Substitutions in a minibinder against aspartate 1-decarboxylase

The target was bacterial aspartate 1-decarboxylase.

Target sequence: MRLVERLKSKIHMARVTEARLDYIGSIAIDEELLDAVGIEPGEMVHVWVMDNGERFQTYVVPAPPGSGEIAVYGAAAHRAQKGHRLIIAATCWTDEWIEPRMVLVNEKNQIVQYLPFQAQAIPVELS

Starting minibinder sequence: NERSARMNAFLAELRARGLAPEFIQWLFEQGLTLAELRKMSEEEQEEIFERFEEWARENGLSIPR

Computed backbone of the complex, before any changes:
């Protein structure tokens, strides 16, 4: 048996609604988004910050369902600010294929699209 | 508010059964968002909950391993 780390869940282009240094480190995510992509409270997530290229890992706590809240707490708040766009990804170790649950959200952190795994293209920009 | 409480309770039940992701995607495929569902009357919400339960039963949904 060979375990492979596979993408399980992704929330694409989430907007930071609050960044606070004076809280115990975590990322609070609207519980409806967590439910949609299958992330449980307490899971570790990878976070990429589109606006400045920063990356960090932290654990998830739920924010009120339907609030649209994405709040970065603790030391991670040095890496992300209110209004920044995030990619939030959870992985798992498995010996079987899983189809990741991936969503694109709008500026209010509401789901606007389910992203199929094979249709996700990597943009190539010539500058 | 009471409509959010009923919807939150339904989601909590689905979470315990491992069906929350399926419900939210099914809802989206019906052309509805969670925000729209929250604004619906209690009677309308219950109809949607029942339609999902029937759909889930017919499709043999279970918690993934």
């Amino acid at each position: 048996m060979r375990l492979v780390e596979r993408l399980k869940s992704k929330i694409h282009m989430a907007r930071v609604t609050e960044a606070r240094l004076d809280y115990i480190g975590s990322i609070a995510i609207d519980e409806e988004l967590l439910d949609a992509v299958g992330i449980e409270p307490g899971e570790m997530v990878h976070v990429w910050v589109m606006d400045n290229g920063e990356r960090f890992q932290t654990y998830v706590v739920p924010a009120p369902p339907g609030s649209g809240e994405i709040a970065v707490y603790g030391a991670a708040a040095h890496r992300a600010q209110k209004g920044h766009r995030l990619i939030i990804a959870a992985t798992c170790w498995t010996d079987e294929w899983i189809e990741p649950r991936m969503v694109l959200v709008n500026e209010k952190n509401q789901i606007v699209q389910y992203l199929p795994f094979q249709a996700q293209a990597i943009p190539v920009e010539l500058s | 508010n009471e409509r959010s409480a009923r919807m939150n309770a339904f989601l909590a039940e689905l979470r315990a059964r491992g069906l929350a992701p399926e419900f939210i995607q099914w809802l989206f495929e019906q052309g509805l968002t969670l925000a729209e569902l929250r604004k619906m009357s209690e009677e309308e919400q219950e109809e949607i909950f029942e339609r999902f339960e029937e759909w889930a039963r017919e499709n043999g949904l279970s918690i993934p391993r």

All structures and binding outcomes here were computational predictions, and none was measured.

1. The first trial made Glu22Arg in the starting binder, which served as the template, and the substitution was predicted to be neutral. Glu22, in the binder's second helix, had formed a salt bridge with target Arg101, whereas arginine put a positive charge beside that same residue. Trading attraction for repulsion would normally be costly, so the contacts did not explain the result, though an exposed salt bridge may simply have been worth little. The template kept Glu22.

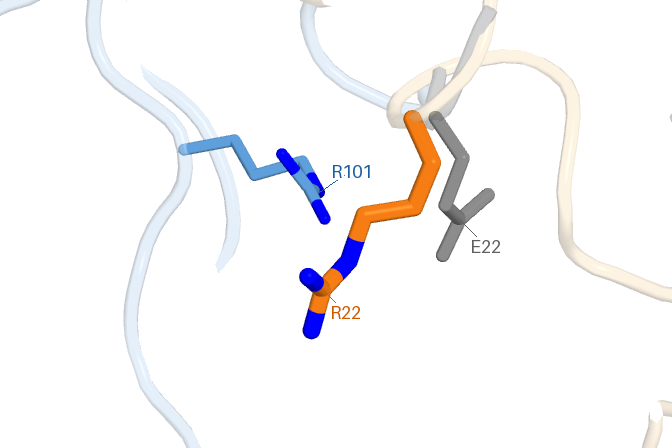
Glu22Arg beside target Arg101, with the old side chain in gray, the new one in orange and the target residue in blue. Only one of the repeated predictions is pictured each time, with dashes for its possible hydrogen bonds; the text follows the consensus of the predictions, so the two can differ.

2. With Leu34Lys, the modelled interaction got weaker. Leu34, in the binder's third helix, had rested against target Glu32. Lysine might seem a natural partner for that acid, but the variant could not be placed reliably on the target, so there was no evidence of a new salt bridge. A long, flexible, charged side chain may have fitted the space poorly. The substitution was dropped.

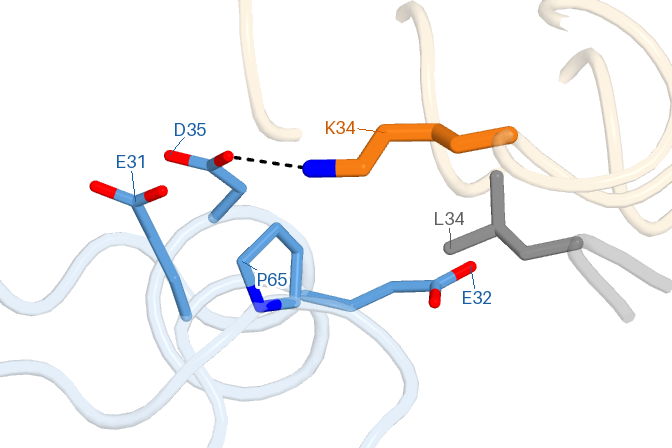
Leu34Lys with target Glu31, Glu32, Asp35 and Pro65.

3. Arg15Met, in the binder's first helix, was predicted to be strongly deleterious. Arg15 had formed salt bridges with target Glu31 and Asp35 while also lying against Asp35. These acids sat about a helical turn apart, where a broad guanidinium group could reach both. Methionine offered much of the length without the charge, which probably accounted for the loss, although the variant gave no dependable bound model. Arg15 stayed.

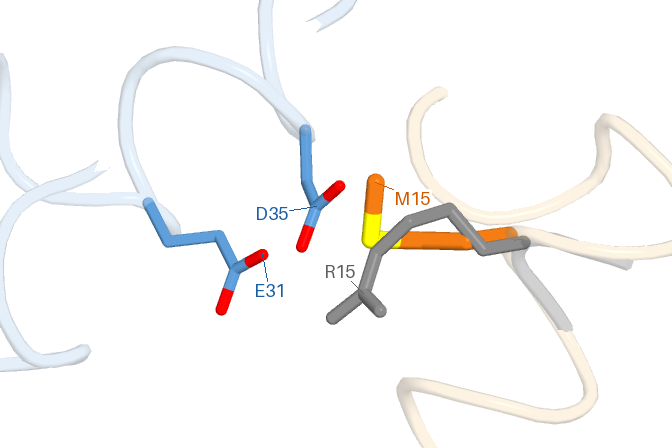
Arg15Met, overlaid on the template's pose, with target Glu31 and Asp35.

4. Gln25Phe weakened the modelled interaction. From the binder's second helix, Gln25 had hydrogen bonded to target Arg101 and leaned on target Tyr114. A phenyl ring could in principle pair with the tyrosine, but it is bulkier than glutamine and has no oxygen to accept a hydrogen bond. Either difference could have mattered, and the variant's placement was too uncertain to separate them. The template was unchanged.

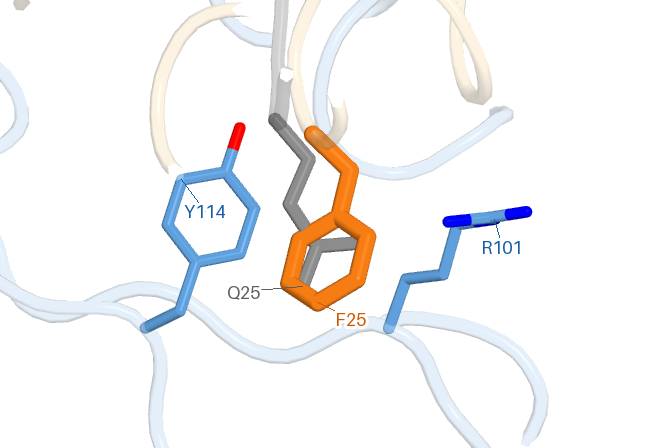
Gln25Phe with target Arg101 and Tyr114.

5. Arg15Tyr made the modelled interaction much weaker and was discarded. No trustworthy binding arrangement emerged. Tyrosine can donate a hydrogen bond to a carboxylate, but it could not reproduce the ionic pairing of binder Arg15 with target Glu31 and Asp35. Since both a flexible and an aromatic uncharged replacement had fared badly, positive charge looked like the important property here.

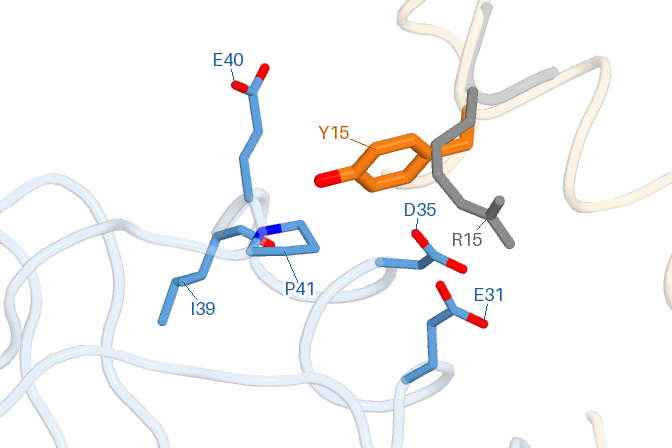
Arg15Tyr, overlaid on the template's pose, with target Glu31, Asp35, Ile39, Glu40 and Pro41.

6. The prediction for Ile24Arg was strongly deleterious. Ile24, in the binder's second helix, had nestled against Asp35 and Ala36 on a target helix. Despite the nearby acid, the arginine variant found no convincing position on the target. The likely reading was that this spot needed compact, nonpolar packing and could not house a long charged group. Isoleucine was retained.

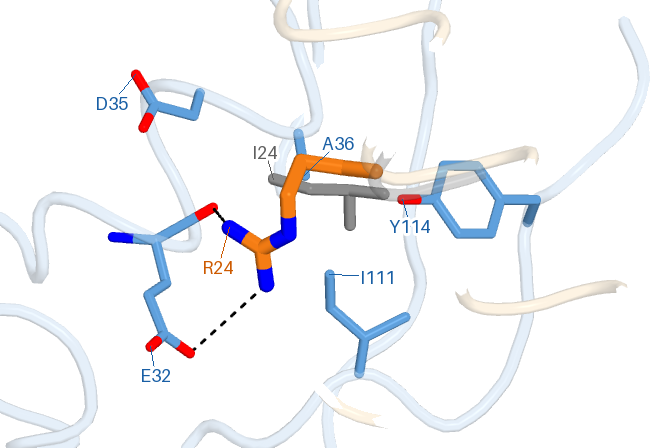
Ile24Arg with target Glu32, Asp35, Ala36, Ile111 and Tyr114.

7. Ala35Thr left the modelled interaction about the same. Binder Ala35, in the third helix, had only grazed target Gln110, and threonine made similarly faint contact with target Glu32 and Gly66. The added hydroxyl and methyl groups apparently found no substantial partner, and the template kept alanine.

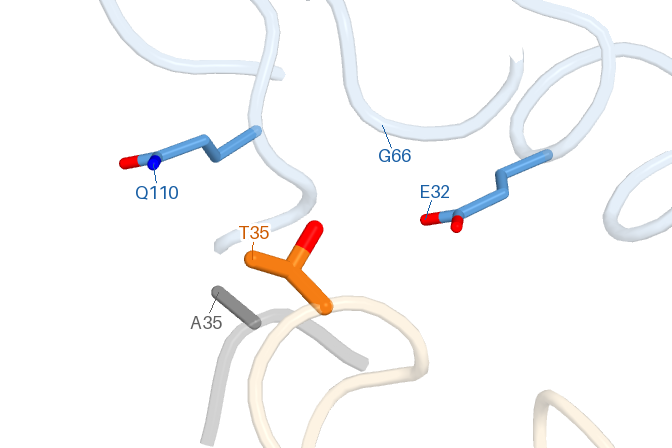
Ala35Thr with target Glu32, Gly66 and Gln110.

8. Phe28Leu was predicted to be strongly beneficial. Phe28, in the binder's second helix, had spread across target Ile111, Val112, Gln113 and Tyr114, whereas leucine touched only Gln113 and Tyr114. New packing appeared elsewhere, however: binder Ile24 met target Tyr114, binder Ala35 met target Gln110, and binder Arg38 met target Gly66. This suggested that the smaller side chain let the second and third helices settle more snugly than the rigid ring had allowed. The variant became the template.

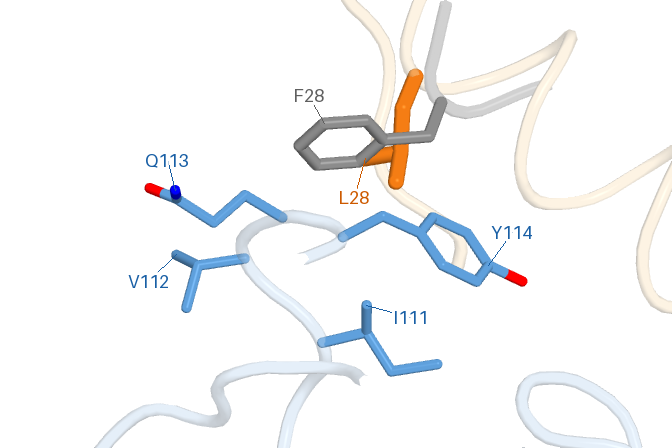
Phe28Leu with target Ile111, Val112, Gln113 and Tyr114.

9. On the new template, Leu28Ile gave a weaker modelled interaction. The binder's isoleucine still reached target Tyr114 but lost leucine's contact with target Gln113. The two side chains are the same size and similarly hydrophobic, so shape was the probable cause: isoleucine branches next to the backbone, while leucine carries its fork farther out, where it could meet the target strand. Leu28 was kept.

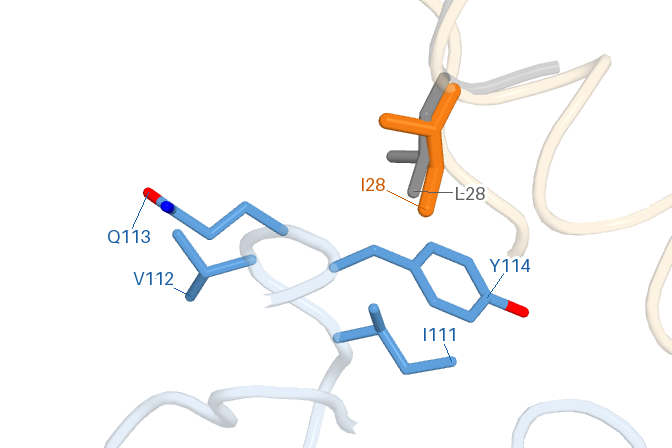
Leu28Ile with the target segment from Ile111 to Tyr114.

10. The modelled interaction got stronger with Leu34Thr. Like leucine, the binder's threonine lay against target Glu32, but it also formed a hydrogen bond to that residue. A short side chain bearing a hydroxyl plausibly suited the acidic neighbor better than a purely hydrocarbon one. The gain came even though binder Leu11 lost its own contact with Glu32. Thr34 joined Leu28 in the template.

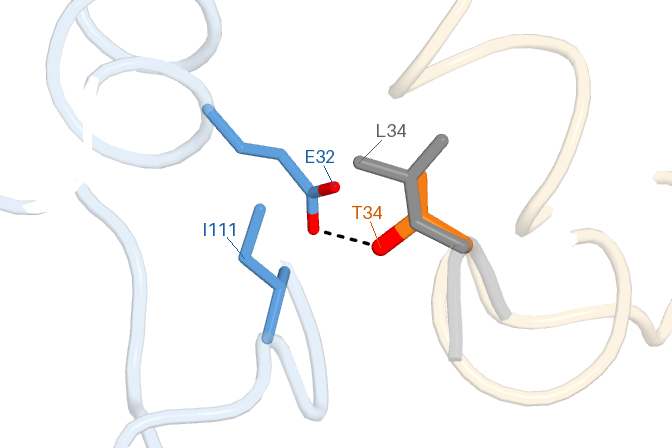
Leu34Thr with target Glu32 and Ile111.

11. Leu37Ala was predicted to be neutral. Neither residue at this position in the binder's third helix made a lasting contact with the target, which fitted the lack of effect. Trimming a leucine can cost a small protein some folding stability, a separate question that this trial did not settle. The template retained Leu37.

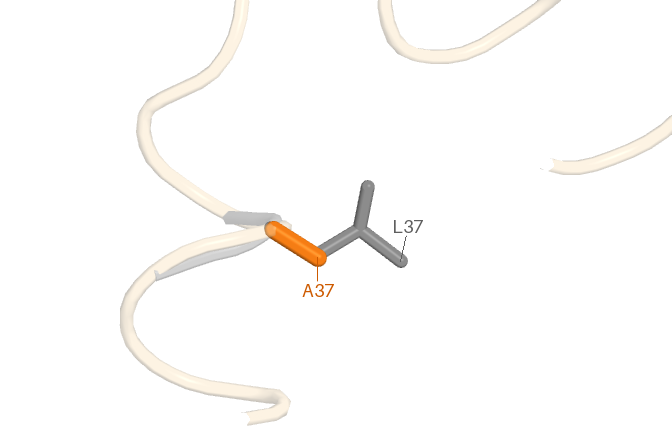
Leu37Ala, with no target residue near enough to be drawn.

12. With Thr34Tyr, the modelled interaction became far weaker. Threonine's hydrogen bond and packing with target Glu32 disappeared, and the binder docked differently. Its Tyr34 hydrogen bonded to target Glu31, pressed against target Glu31, Pro41 and Pro62, and made a backbone hydrogen bond with target Glu40. The large ring probably did not fit the earlier arrangement, and its new contacts evidently did not compensate for the move. Thr34 remained.

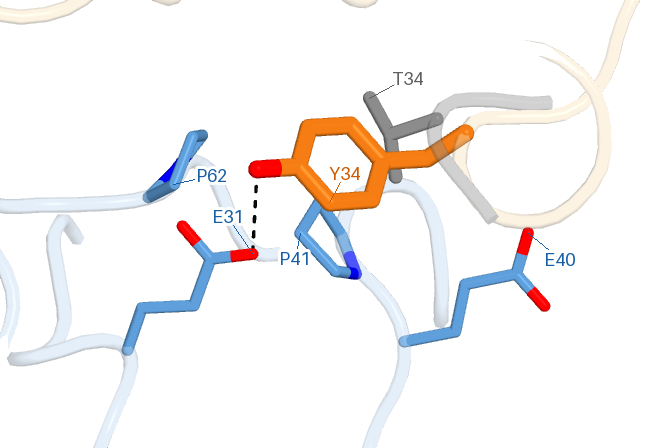
Thr34Tyr, with the old binder overlaid on the new pose, beside target Glu31, Glu40, Pro41 and Pro62.

13. Leu14Ala made little difference to the modelled interaction. Position 14, in the binder's first helix, had no persistent target contact with either side chain. Its neighbor Arg15 picked up packing against target Asp35, but that adjustment brought no clear predicted benefit, and the substitution was not carried forward.

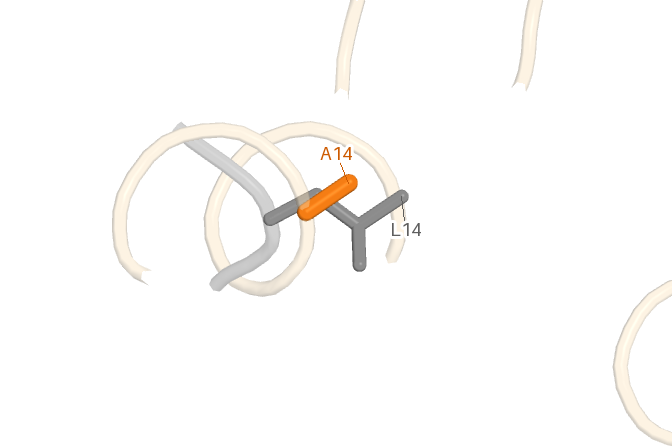
Leu14Ala, with no target residue close enough to show.

14. Ala5Glu came out neutral in the prediction. Neither alanine nor glutamate engaged the target from this early part of the binder's first helix, so the added negative charge presumably had no partner there to attract or repel. The template stayed as it was.

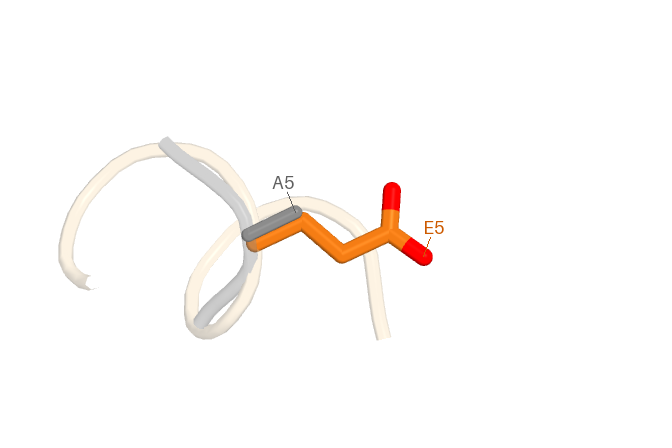
Ala5Glu, with no target residue within drawing distance.

15. The modelled interaction was essentially unchanged by Pro64Arg. Pro64 lay in the loop at the binder's C-terminal end and had no consistent contact with the target. Arginine added reach, charge and backbone freedom but established no steady contact either, and it was not adopted.

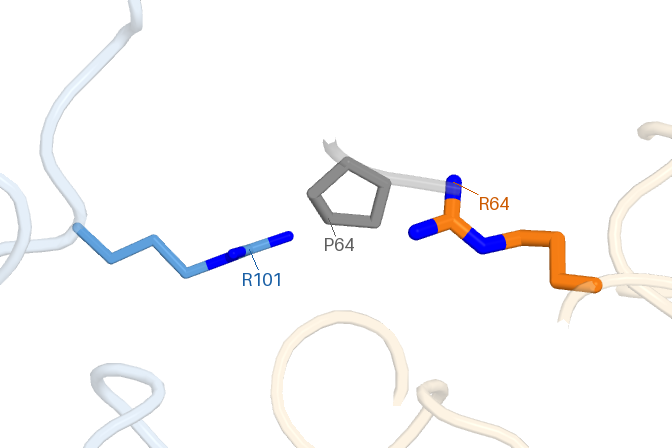
Pro64Arg, with the old binder overlaid on the new pose, and target Arg101.

16. Asn1Asp was predicted to be neutral. It exchanged an amide for a similarly sized carboxylate at the binder's N-terminus, where neither residue held on to the target. Extra negative charge away from the interface again seemed to matter little, and Asn1 was left in place.

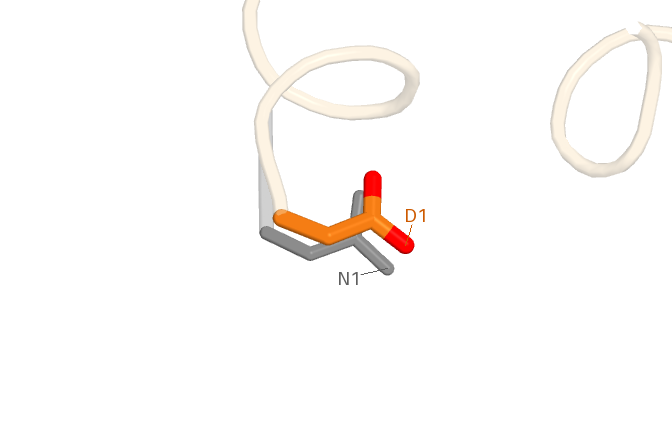
Asn1Asp, with no target residue near enough to appear.

17. Arg38Lys sharply weakened the modelled interaction. Arg38, in the binder's third helix, had formed a salt bridge with target Glu32 and lain against Gly66 in a target loop. Lysine preserved the charge, yet no reliable bound arrangement was found. Arginine's longer reach and flat guanidinium group, which can donate several hydrogen bonds, may have been needed to engage the acid and the loop together. The template kept Arg38.

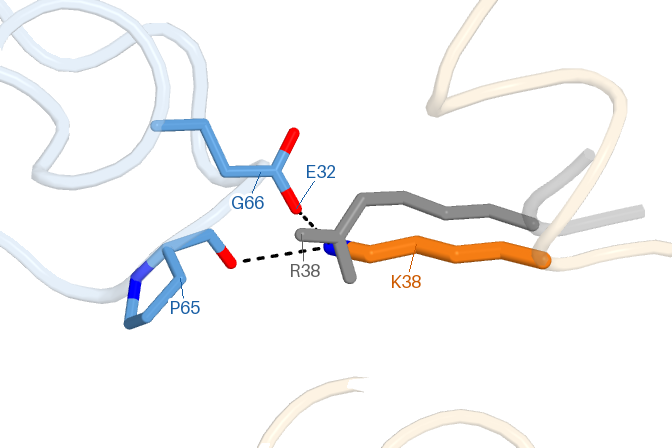
Arg38Lys with target Glu32, Pro65 and Gly66.

18. Thr34Val was predicted to be deleterious. Valine has nearly the shape of threonine, with a methyl group in place of the hydroxyl, and it kept the packing against target Glu32 while losing the hydrogen bond. That supported the hydroxyl as the source of threonine's advantage. Nearby shifts may also have contributed, since target Asp35 gained packing from binder Arg15 and lost it from binder Ile24. Threonine stayed in the template.

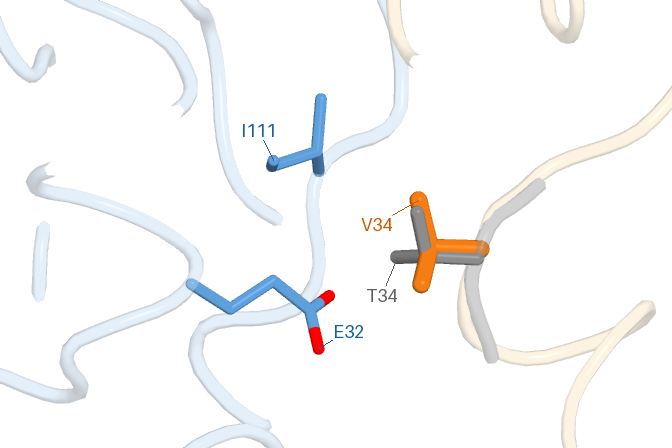
Thr34Val with target Glu32 and Ile111.

19. Pro64Gln had no appreciable effect on the modelled interaction and was not kept. Like proline and arginine before it, glutamine found no stable target partner from the binder's terminal loop, suggesting that this position had little to do with recognition.

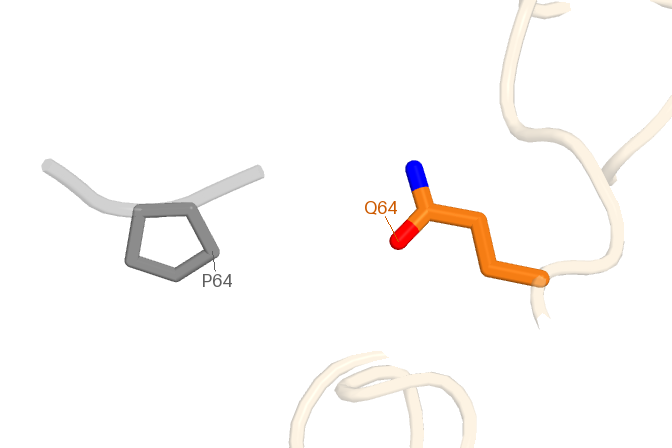
Pro64Gln, with the old binder overlaid on the new pose and no target residue close enough to be drawn.

The best design overall was Phe28Leu/Leu34Thr. Its interface was predicted with confidence, and its modelled interaction was much stronger than that of the starting binder.

Final sequence: NERSARMNAFLAELRARGLAPEFIQWLLEQGLTTAELRKMSEEEQEEIFERFEEWARENGLSIPR

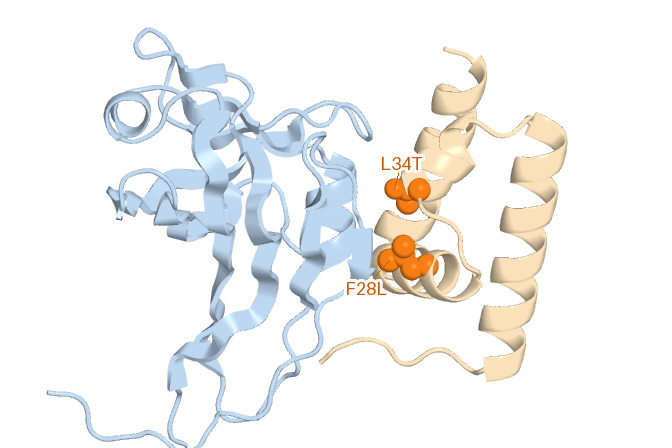
The whole final complex, with the target in pale blue, the binder in pale orange and the Phe28Leu/Leu34Thr side chains as orange spheres.

At the target's acidic helix, the predictions favored arginine at binder position 15 to pair with target Glu31 and Asp35, and arginine at binder position 38 to span target Glu32 and Gly66. Binder position 34 did best with threonine, a small hydrogen bond donor for target Glu32. Positive charge alone was not enough for this surface: lysine at binder position 34 or 38 and arginine at 24 were all predicted to be deleterious.

Along the binder's second helix, the predictions favored medium-sized aliphatic side chains, with Ile24 against target Asp35, Ala36 and Tyr114, and Leu28 against target Gln113 and Tyr114. Binder Gln25 was preferred to phenylalanine, although in the final model it kept only its packing on Tyr114. Binder Asn8, Ala20 and Pro21 touched target Pro65, Asp35 and Arg101 respectively, and Pro21 also made a backbone hydrogen bond to target Tyr114, but none of these positions was varied.

The predictions argued against removing the charge at binder position 15, placing aromatic rings at 25, 28 or 34, using isoleucine at 28, or losing the hydroxyl at 34. They were indifferent to the substitutions tried at binder positions 1, 5, 14, 35, 37 and 64, and even to charge reversal at 22. Overall, they favored well-placed arginines and a short hydroxyl side chain facing the target's acids, with compact nonpolar packing around target Tyr114.